# Substitutions in a nanobody against an archaeal ASCH domain-containing protein

Target, an ASCH domain-containing protein from Archaea: MPWISTKSADKLVFGQVIKLEIGKVMRVESFKGDRWVEITKIREDLFKIVESGFKKTTYENVSEKDLKNLLKRIFDEEFPRSHQLRVSIHSS

Starting nanobody, numbered sequentially along its chain: QLQLVESGGGLVQAGGSMRLSCAASRNVVSYELGWHRQAPGKQRELVAKIGLFIPEYADSVKGRFTISRDNTKNTVYLQMNSLKVEDTAVYYCAAYDFSTERTYWGQGTQVTVSS

In silico complex, binder last:
Amino acid sequence: MPWISTKSADKLVFGQVIKLEIGKVMRVESFKGDRWVEITKIREDLFKIVESGFKKTTYENVSEKDLKNLLKRIFDEEFPRSHQLRVSIHSS
Amino acid sequence: QLQLVESGGGLVQAGGSMRLSCAASRNVVSYELGWHRQAPGKQRELVAKIGLFIPEYADSVKGRFTISRDNTKNTVYLQMNSLKVEDTAVYYCAAYDFSTERTYWGQGTQVTVSS
């Protein structure tokens, strides 16, 4: 599983997530794995985000229009000191 | 400074295959990598691009071309099968840095498909 720079990881992840097959999940986690974000493509233009770290929040019914800014806010909150993040894709 | 060096171009008969390579001078795991092409008298066009996992292709090459990356070698590849005369172009490697929004380009490699 690739380790990516946290610098602009939100933009990289956004670009990949919108291209996911329906029902796939992209998981992004801190180096220790104690904080993570999962993004599920529910259908075209519909996503679910689960955040587990400094906050434990589930965001239902996220459109692509709102996804980019929401991911930036979540990544800023969960990975403020992270240098690298691990990214993976799996089935929901 | 990121440098990109293409290799693998040349002359090939229609119906043939060719593999292009592009080596980056430093780590590009966080970059979107791609191939563009420019035929004589035409604008440069996207052929294929790939993020961490998911490739995207121009309609004209779907099913014939495959983009892949080897992050341990900082290299992106373009496997070109079932080549057509209209695939003749200079092929350019590209790397997009999301943090600076800058695109880096290689020098290009000529691909010529003869009938």
């Amino acid at each position: 599983m690739p380790w990516i720079s946290t610098k602009s990881a939100d933009k990289l992840v956004f670009g990949q997530v919108i291209k996911l097959e329906i029902g796939k999940v992209m998981r992004v986690e801190s180096f220790k794995g104690d904080r993570w974000v999962e993004i599920t493509k529910i259908r075209e233009d519909l996503f679910k985000i689960v955040e587990s770290g400094f906050k434990k929040t589930t965001y239902e019914n996220v459109s692509e229009k709102d996804l980019k800014n929401l991911l930036k806010r979540i990544f800023d909150e969960e990975f403020p000191r992270s240098h690298q993040l691990r990214v993976s894709i799996h089935s929901s | 400074q990121l440098q990109l060096v293409e290799s693998g171009g040349g002359l090939v008969q229609a119906g043939g295959s060719m593999r292009l390579s592009c080596a980056a001078s430093r780590n590009v795991v966080s970059y979107e990598l791609g191939w563009h092409r420019q035929a004589p008298g035409k604008q440069r066009e996207l052929v294929a691009k790939i993020g961490l996992f998911i490739p995207e292709y121009a309609d004209s090459v779907k099913g014939r071309f495959t983009i892949s990356r080897d992050n341990t070698k900082n290299t992106v590849y373009l496997q070109m099968n079932s080549l057509k005369v209209e695939d003749t172009a200079v092929y350019y490697c590209a790397a997009y840095d999301f943090s600076t929004e800058r695109t880096y380009w290689g020098q290009g490699t000529q691909v010529t498909v003869s009938s």

All structures and outcomes below are computational predictions, and none came from an assay.

Step 1. E32W replaced the binder's Glu32 in CDR1, which formed a salt bridge with target Lys19. The substitution was computed to be unfavorable, and the variant had no reliable pose. Tryptophan cannot pair charges with lysine, and its bulk may have added to the cost.

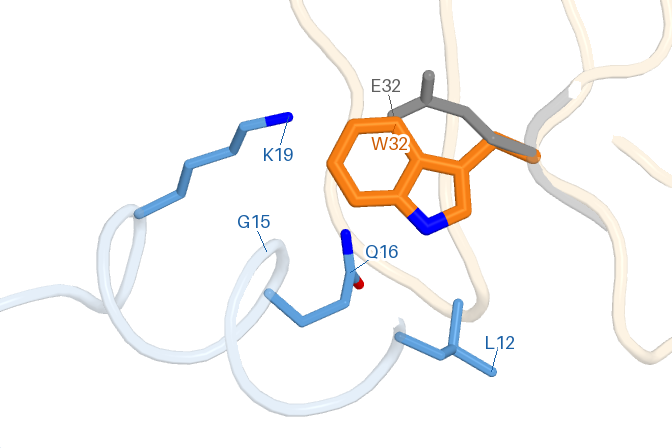
E32W laid onto the earlier pose near target Leu12, Gly15, Gln16 and Lys19, with the old side chain gray, the new one orange and target residues blue. In every panel, a dashed line is a polar contact in that particular model; the text counts only contacts that most of the models share.

Step 2. L52W enlarged a CDR2 leucine that lay against target Pro2, Ile4, Leu12 and Val87 and made a backbone hydrogen bond to Gln16. The variant scored below the starting design and could not be placed with confidence. This nonpolar patch may have lacked room for an indole ring.

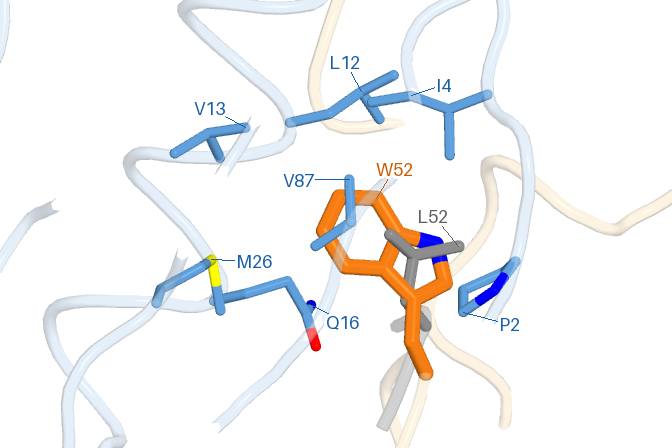
L52W among target Pro2, Ile4, Leu12, Gln16 and Val87.

Step 3. In CDR3, F98L exchanged a ring resting on target Lys11 and Leu12 for a smaller, branched side chain. It came out behind in the prediction. The pose was uncertain, but leucine plausibly covered less of the target helix.

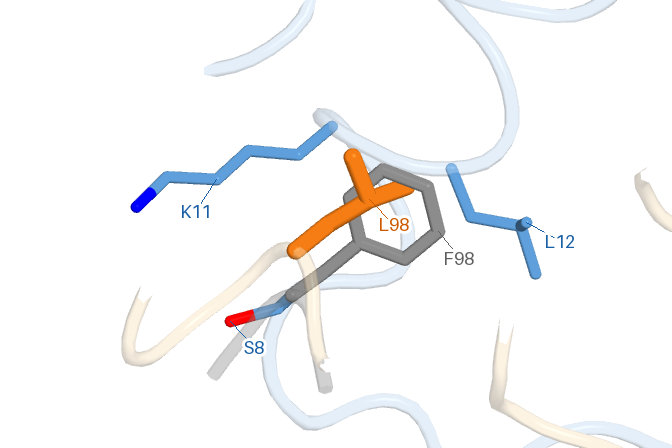
F98L laid onto the earlier pose beside target Ser8, Lys11 and Leu12.

Step 4. The binder's Ser30, in CDR1, was hydrogen-bonded to the backbone of target Ser5. S30I was disfavored by the calculation, and no dependable pose emerged. Isoleucine's bulky hydrocarbon side chain was probably a poor partner for polar backbone groups.

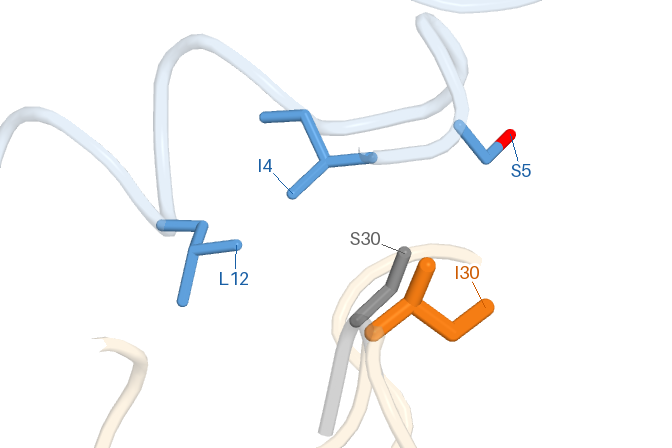
S30I beside target Ile4, Ser5 and Leu12.

Step 5. S30D placed a carboxylate where the same serine met the target's Ser5 backbone. The modelled interface improved, making this the best design so far. Asp30 lay against target Ile4 and Ser5 without the original hydrogen bond. A short, negatively charged side chain may have suited the site, though the contacts alone did not explain the gain.

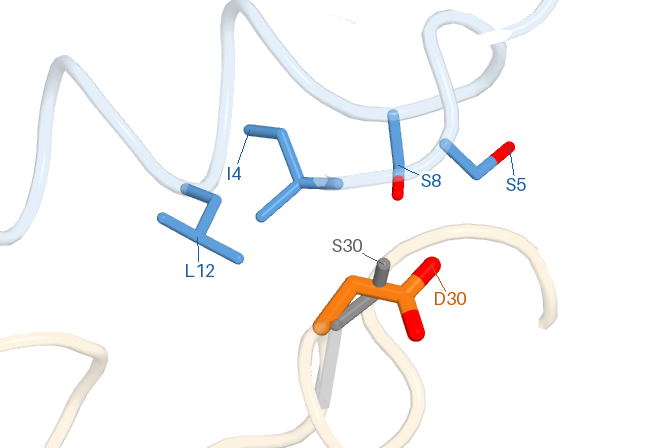
S30D beside target Ile4, Ser5, Ser8 and Leu12.

Step 6. With Asp30 carried forward, G51Q added a side chain to a CDR2 glycine that only grazed target Gln16. The variant scored below the best design so far. Gln51 contacted target Leu12, Gly15 and Gln16, hydrogen-bonded to the Leu12 backbone and made a backbone hydrogen bond to Gln16. Meanwhile, binder Leu52 and Ile54 lost their backbone bonds to Gln16, and Phe53 lost contact with target Met26. The new interactions perhaps failed to repay these losses and the cost of drawing an amide out of water.

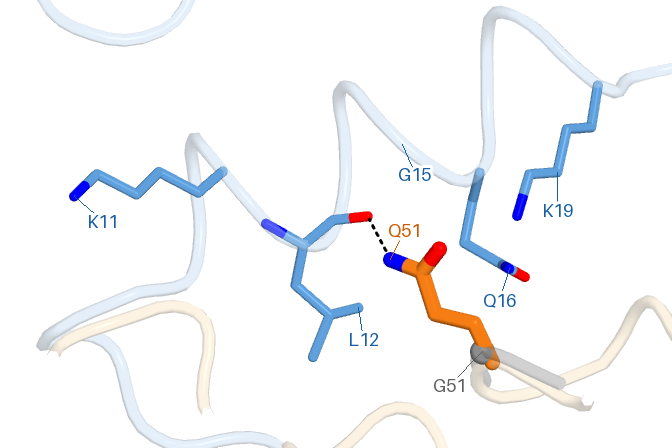
G51Q near target Lys11, Leu12, Gly15, Gln16 and Lys19.

Step 7. L52V shortened the binder leucine that touched target Pro2, Ile4, Leu12, Gln16 and Val87. It was computed to be strongly unfavorable, leaving the binding geometry unresolved. Valine is also nonpolar, but it branches nearer the backbone and probably could not reach as far into the patch.

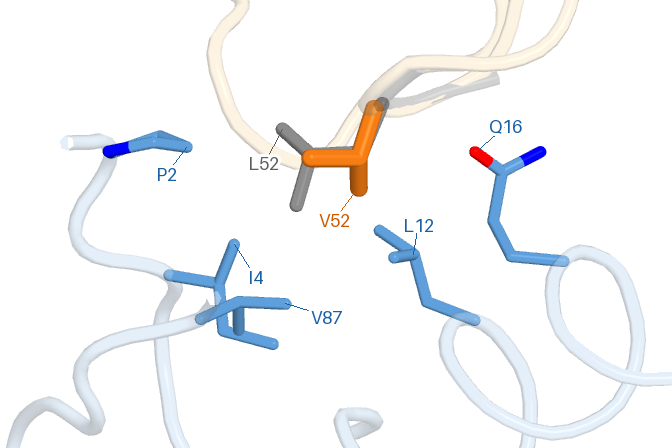
L52V among target Pro2, Ile4, Leu12, Gln16 and Val87.

Step 8. F53L altered the neighboring CDR2 residue, which contacted target Pro2, Met26, Val87, Ser88 and Ile89 and made a backbone hydrogen bond to Gln16. The variant came out far behind in the prediction, without a trustworthy pose. This surface, formed mostly by strands, seemed to need the breadth of the aromatic ring.

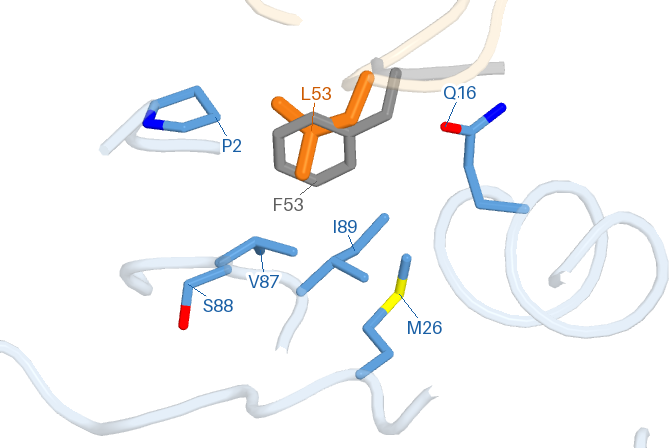
F53L among target Pro2, Gln16, Met26, Val87, Ser88 and Ile89.

Step 9. F98P put proline in place of the CDR3 phenylalanine lying on target Lys11 and Leu12. The calculation heavily disfavored it and gave no convincing complex. Besides removing the aromatic surface, proline restricts the backbone and may have distorted the loop.

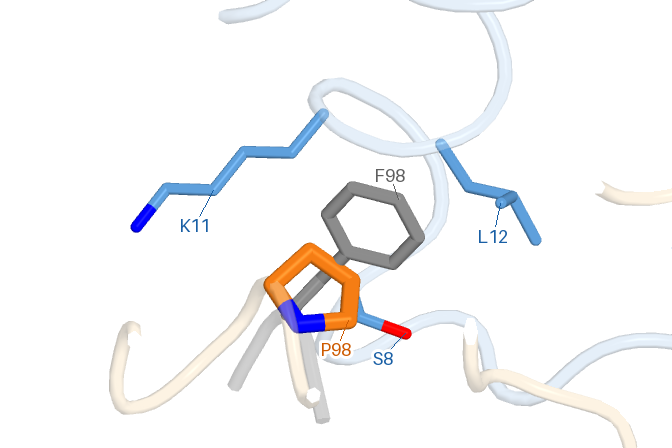
F98P beside target Ser8, Lys11 and Leu12.

Step 10. F98L again removed the ring contacting target Lys11 and Leu12, this time in the binder carrying Asp30. The modelled interface deteriorated. Leu98 still touched Leu12 but no longer reached Lys11, suggesting that phenylalanine's value lay in spanning both. Despite its charged tip, lysine offers a hydrocarbon stem on which a ring can rest.

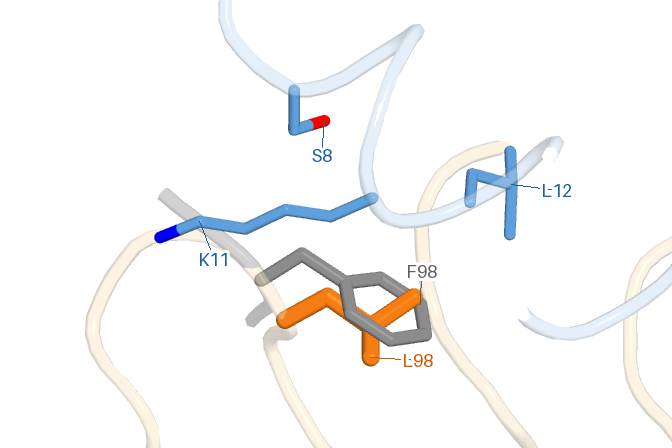
F98L beside target Ser8, Lys11 and Leu12.

Step 11. G51K introduced a long, positive side chain where binder Gly51 lightly brushed target Gln16. The variant scored far below the best design so far, and its placement was uncertain. A charge may have been costly to bury against this helix, particularly with target Lys19 nearby.

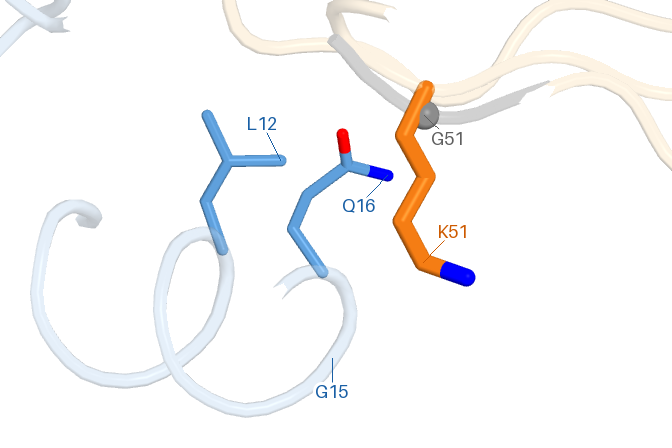
G51K near target Leu12, Gly15 and Gln16.

Step 12. F98N traded the binder's ring on target Lys11 and Leu12 for a small amide. This substitution was computed to be highly unfavorable. No reliable pose was found, but the result, like those for leucine and proline, pointed to a need for a broad nonpolar face.

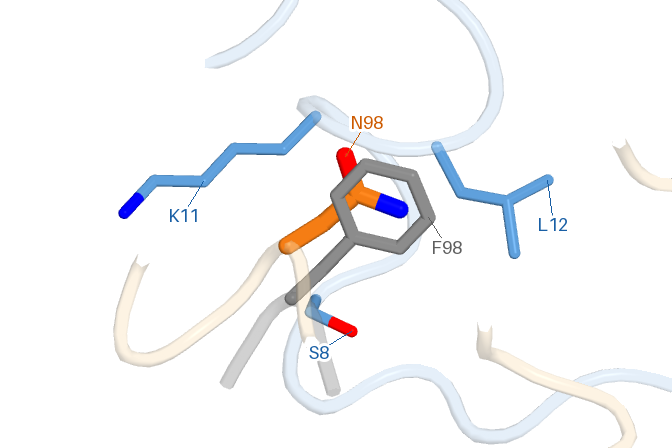
F98N beside target Ser8, Lys11 and Leu12.

Step 13. S99F enlarged a CDR3 serine that touched target Lys7. The prediction was essentially unchanged, and the substitution was not kept. Phe99 touched the same lysine, so the added ring apparently found no further useful surface.

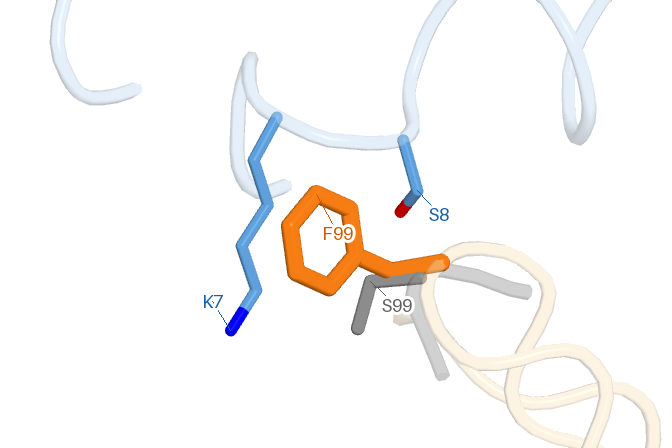
S99F near target Lys7 and Ser8.

Step 14. S99E replaced that serine, next to target Lys7, with a negatively charged residue. The variant scored about level with the best design so far, and Ser99 stayed. Glu99 contacted Lys7 but formed no salt bridge, which may explain why the opposite charge brought no benefit.

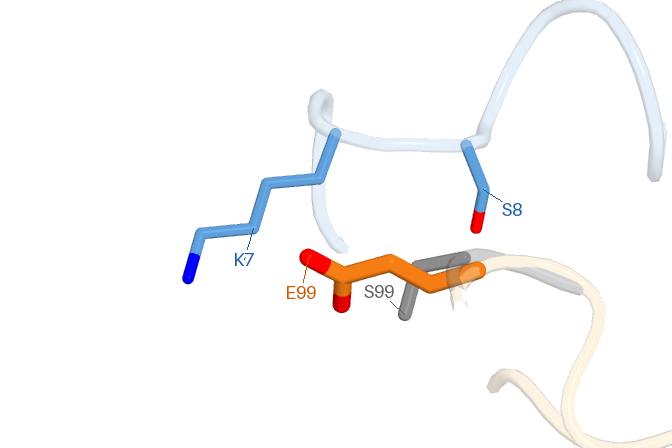
S99E near target Lys7 and Ser8.

Step 15. D30K reversed the charge of the CDR1 aspartate lying against target Ile4 and Ser5. It fell far behind in the prediction and yielded no well-defined pose. Together with the isoleucine result, this suggested a preference for short polar side chains, although the effects of length and charge could not be separated.

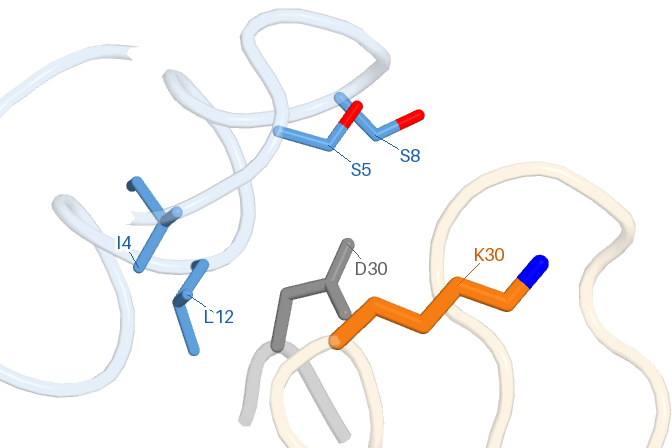
D30K beside target Ile4, Ser5, Ser8 and Leu12.

Step 16. G51L placed a nonpolar side chain at the binder glycine that scarcely met target Gln16. The modelled interface improved greatly, and the variant became the best design so far. Leu51 settled against target Leu12, Gly15 and Gln16, with a backbone hydrogen bond to Gln16. Binder Leu52 and Phe53 lost their own backbone bonds to Gln16, and Leu52 parted from target Pro2. Glutamine had reached the same helix residues, so leucine's advantage probably came from covering them without burying a polar group.

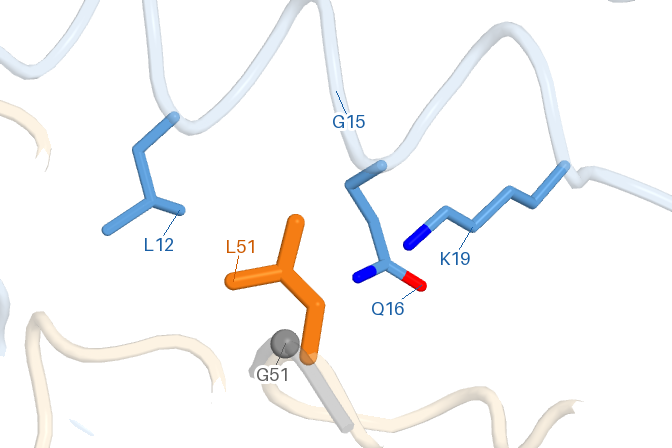
G51L near target Leu12, Gly15, Gln16 and Lys19.

Step 17. In the S30D/G51L binder, L52N replaced a leucine that now contacted target Leu12 and Val87. The substitution was strongly disfavored by the calculation, and the variant could not be positioned reliably. Asparagine is roughly similar to leucine in shape, so its polarity was the likely problem beside these nonpolar partners.

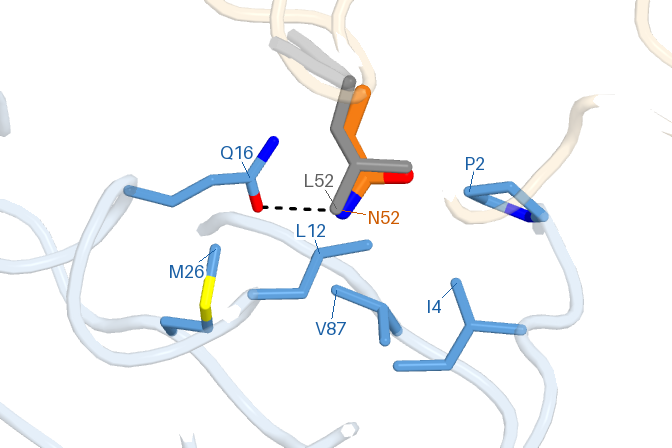
L52N among target Pro2, Ile4, Leu12, Gln16, Met26 and Val87.

The best design overall, S30D/G51L, came out far ahead of the start and had a confidently predicted interface: QLQLVESGGGLVQAGGSMRLSCAASRNVVDYELGWHRQAPGKQRELVAKILLFIPEYADSVKGRFTISRDNTKNTVYLQMNSLKVEDTAVYYCAAYDFSTERTYWGQGTQVTVSS

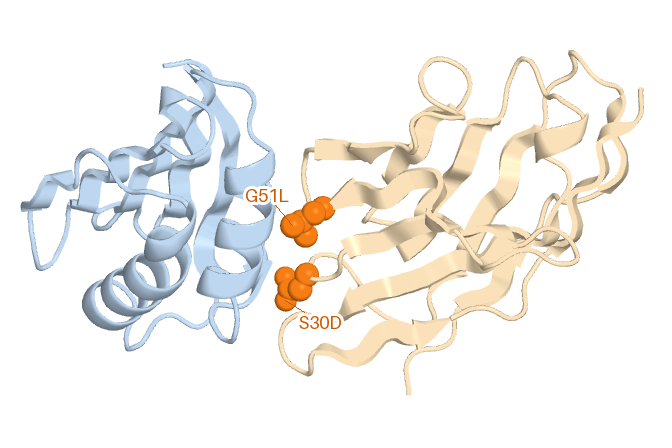
The whole final complex, with the target pale blue, the binder pale orange and the side chains changed by S30D/G51L as orange spheres.

Against this target, the predictions favored a nonpolar center built from CDR2. Binder Leu51 covered the target helix at Leu12, Gly15 and Gln16, Leu52 spanned target Leu12 and Val87, and Phe53 lay on target Pro2 and the strand from Val87 to Ile89. From CDR3, Phe98 supplied a ring across target Lys11 and Leu12. Binder Ile54 touched target Gln16, Lys19, Leu20 and Ile89, but was never varied.

Around this center, the predictions favored acidic residues in CDR1. In the final model, Asp30 contacted target Ile4 and Leu12 and hydrogen-bonded to the Ser5 backbone, while Glu32 paired with target Lys19. Binder Glu56 also paired with that lysine and binder Lys49 placed a like charge near it, though neither was tested. Binder position 99 was indifferent to the substitutions tried.

The binder changes to avoid, by these predictions, were lysine or isoleucine at 30, tryptophan at 32, long polar or charged side chains at 51, a change of size or polarity at 52, and loss of the ring at 53 or 98.